A tryptophan stood out on the target, a bacterial glycosyltransferase 2-like domain-containing protein. It sat near the start of a greasy helix, beside loops rich in charged residues. All the structures and binding outcomes that follow were computed; nothing was measured at the bench.

Our target: MSAPRVGLCLLTFNELEGCRRDVPLLPLKEFDEVFCVDGGSKDGTGDYLKSLGIPVHVQPRRGLAAAYVHAARMAKADALVVFFPKGTVPVSTVSDIRKALLAGPDLVAASRNMPGGRNEEDEGWPRPRKWFVQGLGLLLALLWRREGVYLTDVLHGIKGFRVEAFNRMKVEEEGHAVDLCMAARAYKLRVSRVEIPAVESPRFYGETHFKAVSAGSHLMAYLGREVLGLNPGCR

Our starting minibinder, 76 residues long: QDFFDDLDEDDLYDPDFFENLFDNPTPDDLREIAREFLEFFALAANRPNVTPEDKRELAAWMIEFGDDFAELARRQ

Computed backbone of the complex, before any changes:
């Protein structure tokens, strides 16, 4: 059986400054294809990537789940490495994910919460976001893990996956919990998986602006629907 | 629909969307999250394939999580 072809997909939305830092350093030649799925950036992100010879596909629906679905649809490779060029995670992480995919696993999670990884909360106390993500990881494993690796960072977007395995997960384009969905579905479908460490640094530009508690309740509501079999694509 | 009222459309594109959870949490926020976790863990703990080690890991996390939130509330 021949080695899988591995593509690199950049997921972007108004990340021009991150792209300027990361994209020149990305090891693009290691990949059998490189393309971008863009959320409809208005800050010049798309034009910049095109100027570097990277095809840019604007996702047809809004949201992060739609970006993943469109990336899988556009892929010609057997597997994708998904990377968010935000200047917060070393570009070498894409090489590590590619190597892990070539070793056989269908899903490679880049975890900030495992040995060798780094979470931005690790410098402080208390660490409620890390605890919440760890709690979700434990919960998903208790609910649906029957074998294989515990996923310690179920909300991190940087990952690698076989396109066929992703398609079996039946991620909804309109969904709002894609990373949690992929982790839960990986357990339920027995998708082979490994984790590799990811080192996260604080954002060097822009602001993060999420409403903390309502976002958490959204995730818990999604989980409740998944438990009850009320989310599309799940049995 | 109410679950989405607090979300900006641009938030849905941020790959680190959930990394900003708990910015400036209140004690009531922490109690609500803990209650939701306890409800789900009660469901999970009754699954036939849960091992004693799984239960111990869950208990350790619950203790550490609770200690962190209790200390945070005391500092307010």
């Amino acid at each position: 059986m021949s080695a899988p072809r591995v593509g690199l997909c950049l997921l972007t939305f108004n990340e021009l400054e991150g792209c300027r830092r990361d994209v020149p350093l990305l090891p693009l030649k290691e990949f059998d294809e490189v393309f971008c799925v863009d959320g409809g950036s208005k800050d010049g992100t798309g034009d910049y990537l095109k100027s570097l010879g990277i095809p840019v596909h604007v996702q047809p629906r809004r949201g992060l789940a739609a970006a993943y679905v469109h990336a899988a649809r556009m892929a010609k490779a057997d597997a994708l490495v998904v990377f968010f060029p935000k200047g917060t995670v070393p570009v070498s992480t894409v090489s590590d994910i590619r190597k892990a995919l070539l070793a056989g696993p269908d899903l490679v999670a880049a975890s900030r919460n495992m040995p060798g990884g780094r979470n931005e909360e690790d410098e402080g106390w208390p660490r409620p976001r890390k605890w919440f993500v760890q709690g979700l990881g434990l919960l998903l494993a208790l609910l649906w893990r029957r074998e294989g690796v515990y996923l310690t960072d179920v909300l991190h977007g940087i990952k690698g996956f076989r396109v066929e395995a992703f398609n079996r997960m039946k991620v909804e384009e309109e969904g709002h919990a894609v990373d949690l969905c992929m982790a839960a579905r990986a357990y339920k479908l027995r998708v082979s998986r490994v984790e590799i460490p990811a080192v996260e640094s604080p954002r060097f530009y822009g602001e993060t602006h999420f409403k903390a508690v309502s976002a958490g309740s959204h995730l818990m509501a999604y989980l409740g629907r998944e438990v009850l079999g009320l989310n599309p694509g799940c049995r | 629909q109410d679950f989405f009222d607090d979300l900006d459309e641009d938030d849905l594109y941020d790959p680190d969307f959930f990394e900003n959870l708990f910015d400036n949490p209140t004690p009531d926020d922490l109690r609500e999250i803990a209650r939701e976790f306890l409800e789900f863990f009660a469901l999970a703990a009754n699954r036939p394939n849960v091992t004693p080690e799984d239960k111990r890991e869950l208990a350790a996390w619950m203790i550490e999580f609770g200690d962190d939130f209790a200390e945070l509330a005391r500092r307010q």

That tryptophan was W131. I'll reserve such names for target residues and give binder residues by position. Each design was made from, and compared with, the best so far, called the parent.

## Design 1

We began with D to N at position 11, which touched F210, and F to D at position 41, which lay against L138, L139 and L142. Predicted binding dropped sharply. No reliable pose emerged, but a charge among those leucines was probably costly.

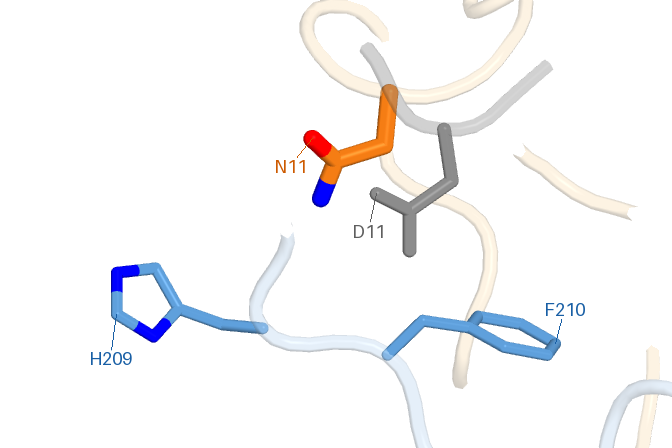
D to N at position 11 near H209 and F210, with the old side chain gray, the new orange and target residues blue. Dashes in these pictures mark polar contacts in a single prediction; the description keeps to bonds found in a majority of the models.

## Design 2

Next came Y to I at position 13, which contacted F13, G39, Q59, R62 and G63, and D to W at position 23, salt-bridged to R129. With both in place, modelled binding was about the same, and the parent stayed. The isoleucine met L64 and the tryptophan grazed A212; a shifted pose may have offset the losses.

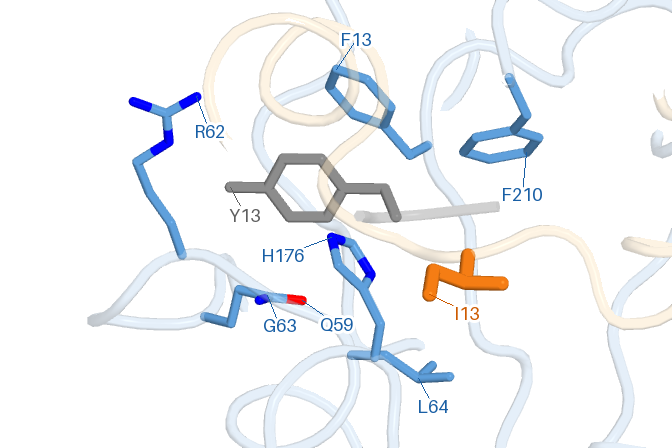
Y to I at position 13, with F13, Q59, R62 and L64.

## Design 3

In helix 4, the edits were D to G at position 54, E to L at position 57 and E to L at position 64. These acids had respectively paired with R145, brushed L138 and paired with R127. Binding was predicted to be poorer. No pose was trustworthy, though lost salt bridges or a helix-loosening glycine could have been responsible.

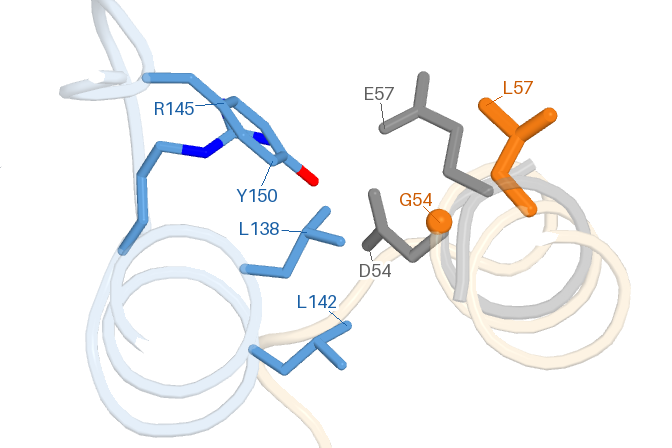
D to G at position 54 and E to L at position 57, overlaid on the parent's pose near L138, L142 and R145.

## Design 4

Y to K at position 13 replaced the ring beside Q59 and G63, and N to S at position 20 replaced a hydrogen-bond partner of T208. In the model, this variant engaged the target about as strongly as the parent, which was retained. Lysine kept only F13 and serine skimmed T208 and F210, suggesting neither original side chain was essential.

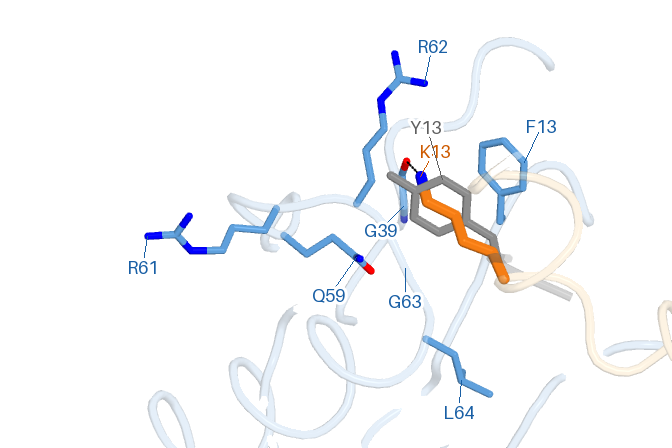
Y to K at position 13, with F13, Q59 and G63.

## Design 5

Here we had F to E at position 4, a loop residue against H176 and H218, and F to Y at position 65, against W131. The computed outcome was positive, making this the parent. The glutamate hydrogen-bonded to H176 while the tyrosine stayed on W131. A polar partner may have suited that histidine, though either edit could have helped.

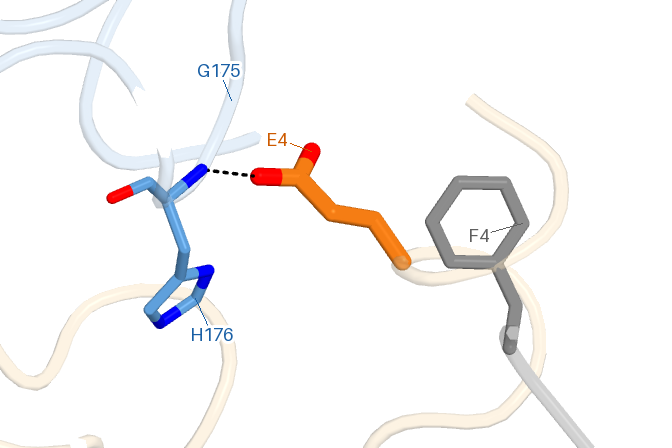
F to E at position 4 near G175 and H176, with the old binder overlaid on the new pose.

## Design 6

Y to Q at position 13, beside F13 and Q59, came with E to R at position 57, which scarcely reached L138. Predicted binding was enhanced, and both were carried forward. Glutamine hydrogen-bonded to Q59 and the G63 backbone, while arginine lay along L138 and Y150. The amide's bonding and the arginine's reach were both plausible contributors.

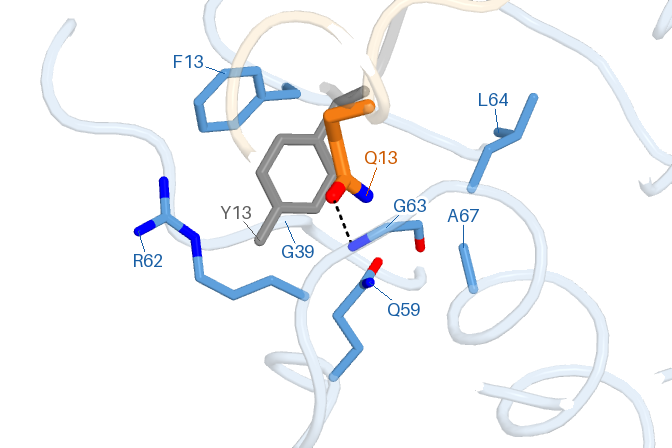
Y to Q at position 13, with F13, Q59 and G63.

## Design 7

This design combined E to M at position 4, E to P at position 9, L to M at position 21 and L to E at position 30. In order, the old residues grazed H176, paired with R62, touched K211 and A215, and skimmed P128 and W131. Expected binding went down. The methionines found contacts, but proline lost the salt bridge and glutamate had no steady partner, perhaps outweighing those gains.

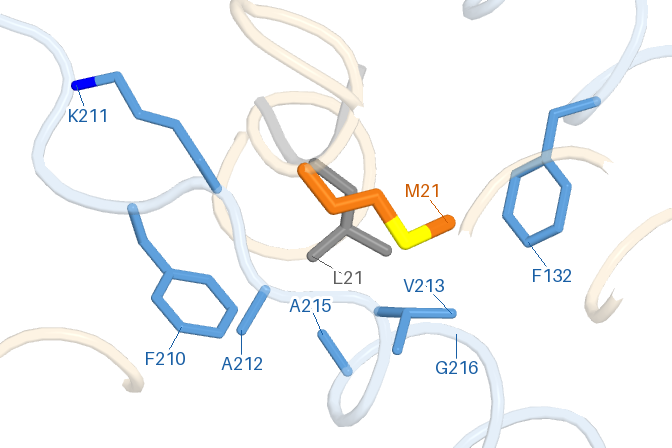
L to M at position 21, with F132, A215 and G216.

## Design 8

Helix 2 received F to Y at position 18, against H176, A215 and L219, and N to R at position 20, against T208. With these in place, modelled binding was stronger, giving a new parent. Tyrosine kept the ring's contacts and hydrogen-bonded to H218. That seemed the likelier benefit, since the arginine sat near like-charged R203.

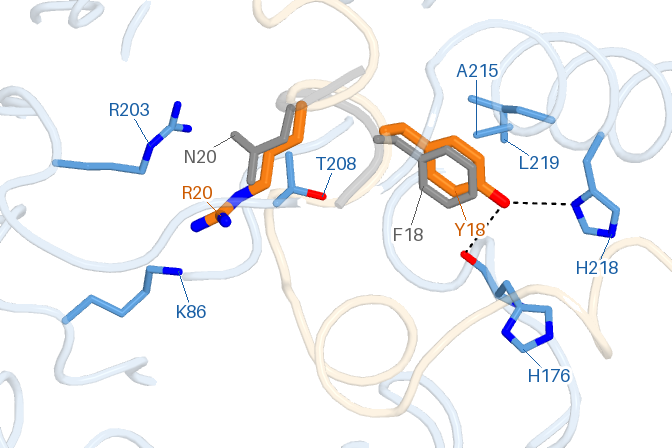
F to Y at position 18 and N to R at position 20, with H176, R203 and H218.

## Design 9

L to W at position 7, beside F210, accompanied F to M at position 40, nestled among L139, M220, L223 and G224. The prediction was for poorer binding. The pose moved, tryptophan found no lasting contact, and methionine retained only L139 and L223, perhaps filling that space less fully than a ring.

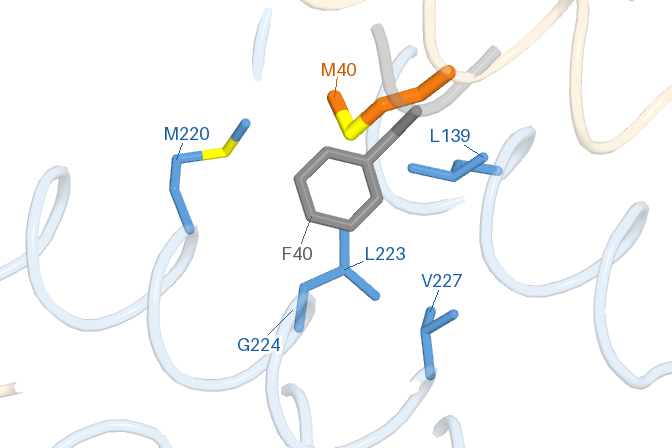
F to M at position 40, with L139, M220 and L223.

## Design 10

Then came F to R at position 3, against F210, S214, A215 and H218, and F to W at position 41, on the leucine patch. This variant was predicted to engage the target far less strongly. Arginine had no stable contact, and tryptophan met G135 and L139 but left L138 and L142. Charge may have been the trouble at one site, bulk at the other.

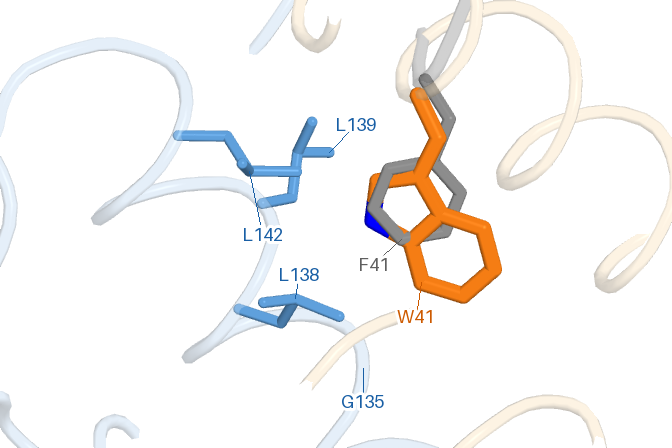
F to W at position 41, with G135, L138, L139 and L142.

## Design 11

The edits were D to E at position 14, paired with K86; L to E at position 21, against A212; and E to Y at position 64, paired with R127. The computed outcome was strongly negative. The pose shifted and both salt bridges disappeared, although tyrosine still hydrogen-bonded to R127. Glutamate at position 21 hardly reached F210 and probably suited a leucine's surroundings poorly.

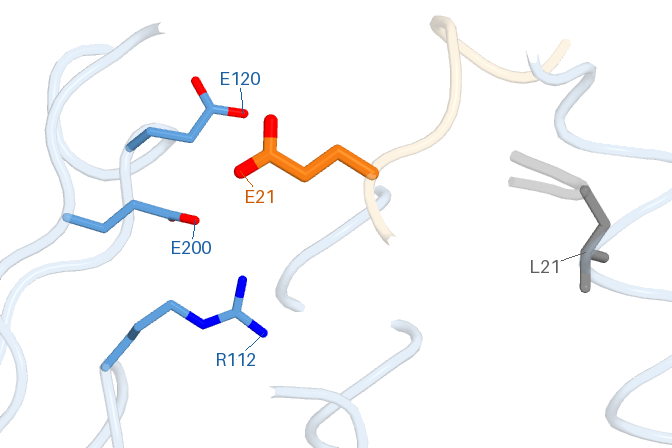
L to E at position 21 with R112, E120 and E200, the old binder overlaid on the new pose.

## Design 12

E to T at position 36, which hydrogen-bonded to S217 and touched M220, came with R to E at position 57, against L138 and Y150. Predicted binding was diminished. Threonine kept only M220, and glutamate merely brushed L138, so shorter reach may have mattered at either site.

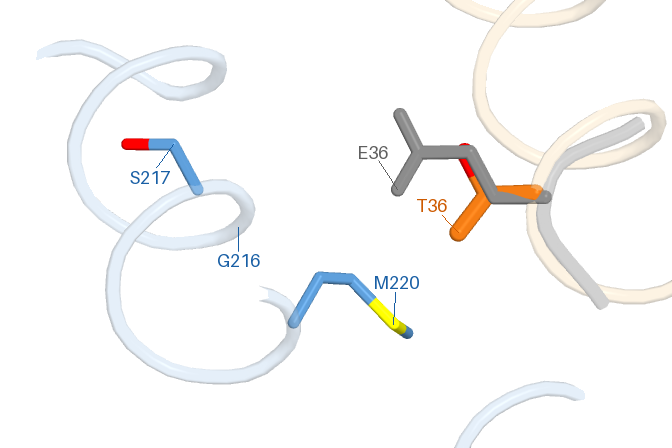
E to T at position 36, with G216, S217 and M220.

## Design 13

Next were D to E at position 11, against F210; D to I at position 68, hydrogen-bonded to W125; and Q to E at position 76, without a steady partner. Predicted binding went up, and this became the parent. Position 11 now hydrogen-bonded to T208, while position 76 stayed free. Isoleucine settled against P126, P128 and W131, nonpolar rings that plausibly preferred it to an acid, though no edit was tested alone.

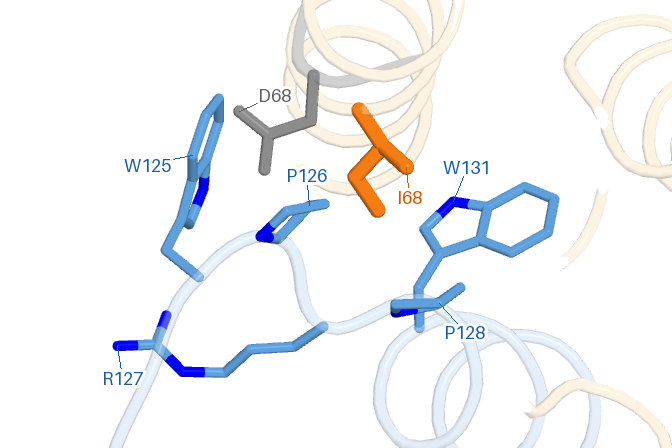
D to I at position 68, with W125, P126, P128 and W131.

## Design 14

This design carried D to Q at position 6, F to M at position 22, L to F at position 30 and E to M at position 36. Their old partners included F210, F132, W131 and S217, respectively. With these in place, modelled binding was stronger, and all were kept. Position 6 made a backbone hydrogen bond to H209, positions 22 and 30 gained P128, and position 36 rested on S217 and M220. Fuller nonpolar packing may have contributed.

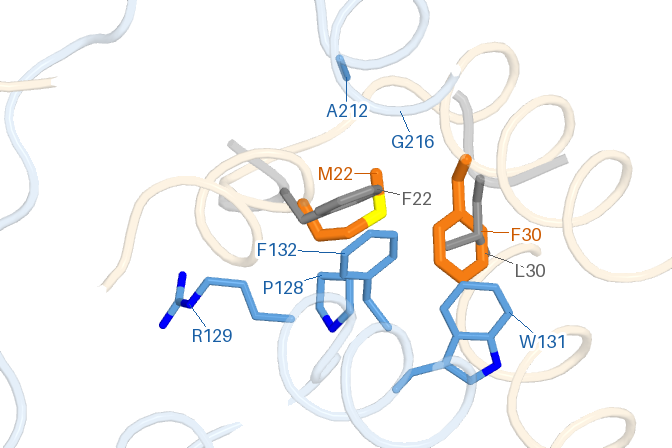
F to M at position 22 and L to F at position 30, with P128, W131 and F132.

## Design 15

Here the edits were Q to R at position 13, hydrogen-bonded to Q59 and G63; R to Y at position 20, bonded to the G206 backbone; and W to Y at position 61, against W131. Binding was predicted to be far poorer. Position 13 turned to G39 and R62, position 20 met T208 and F210, and position 61 kept most contacts. Since positions 13 and 20 had tolerated other edits, the smaller ring or the accompanying pose shift may have mattered; the contacts didn't settle it.

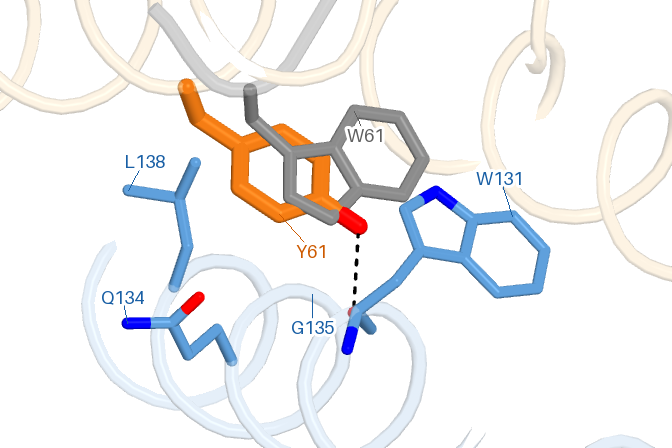
W to Y at position 61, with W131, Q134, G135 and L138.

## What the target wanted

The best was design 14, with a confidently modelled interface and predicted binding far better than at the start. It accumulated the edits of designs 5, 6, 8, 13 and 14.

Its sequence: QDFEDQLDEDELQDPDFYERLMDNPTPDDFREIARMFLEFFALAANRPNVTPEDKRRLAAWMIEYGDIFAELARRE

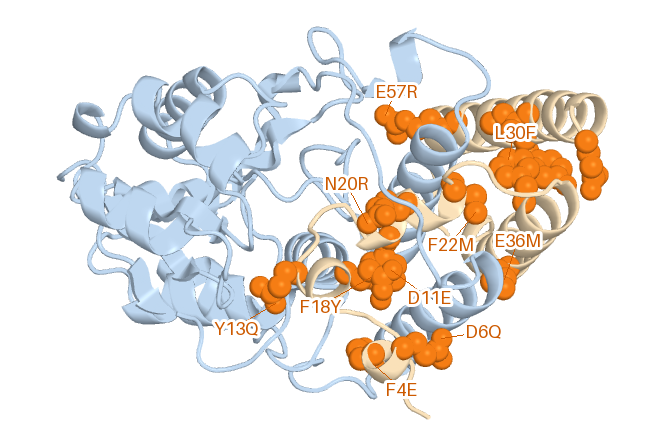
The final complex, with the target pale blue, the binder pale orange and side chains differing from the start as orange spheres.

So what did the predictions favor? Around P128, W131 and F132, they favored nonpolar and aromatic side chains: methionine at position 22, phenylalanine at 30, tryptophan at 61, tyrosine at 65 and isoleucine at 68. Phenylalanines at 37, 40 and 41 covered the target's leucine-rich helices, supported by phenylalanine at 3 and leucine at 21.

Around that core, they favored polar groups able to reach a partner: glutamate at 4 and tyrosine at 18 by the histidines, glutamine at 13 by Q59, and arginine at 57 along Y150.

Because edits always came in groups, these individual preferences remained inferences. Still, the predictions argued against putting charges on hydrophobic contacts, resizing the rings at 40, 41 and 61, or stripping away salt bridges together.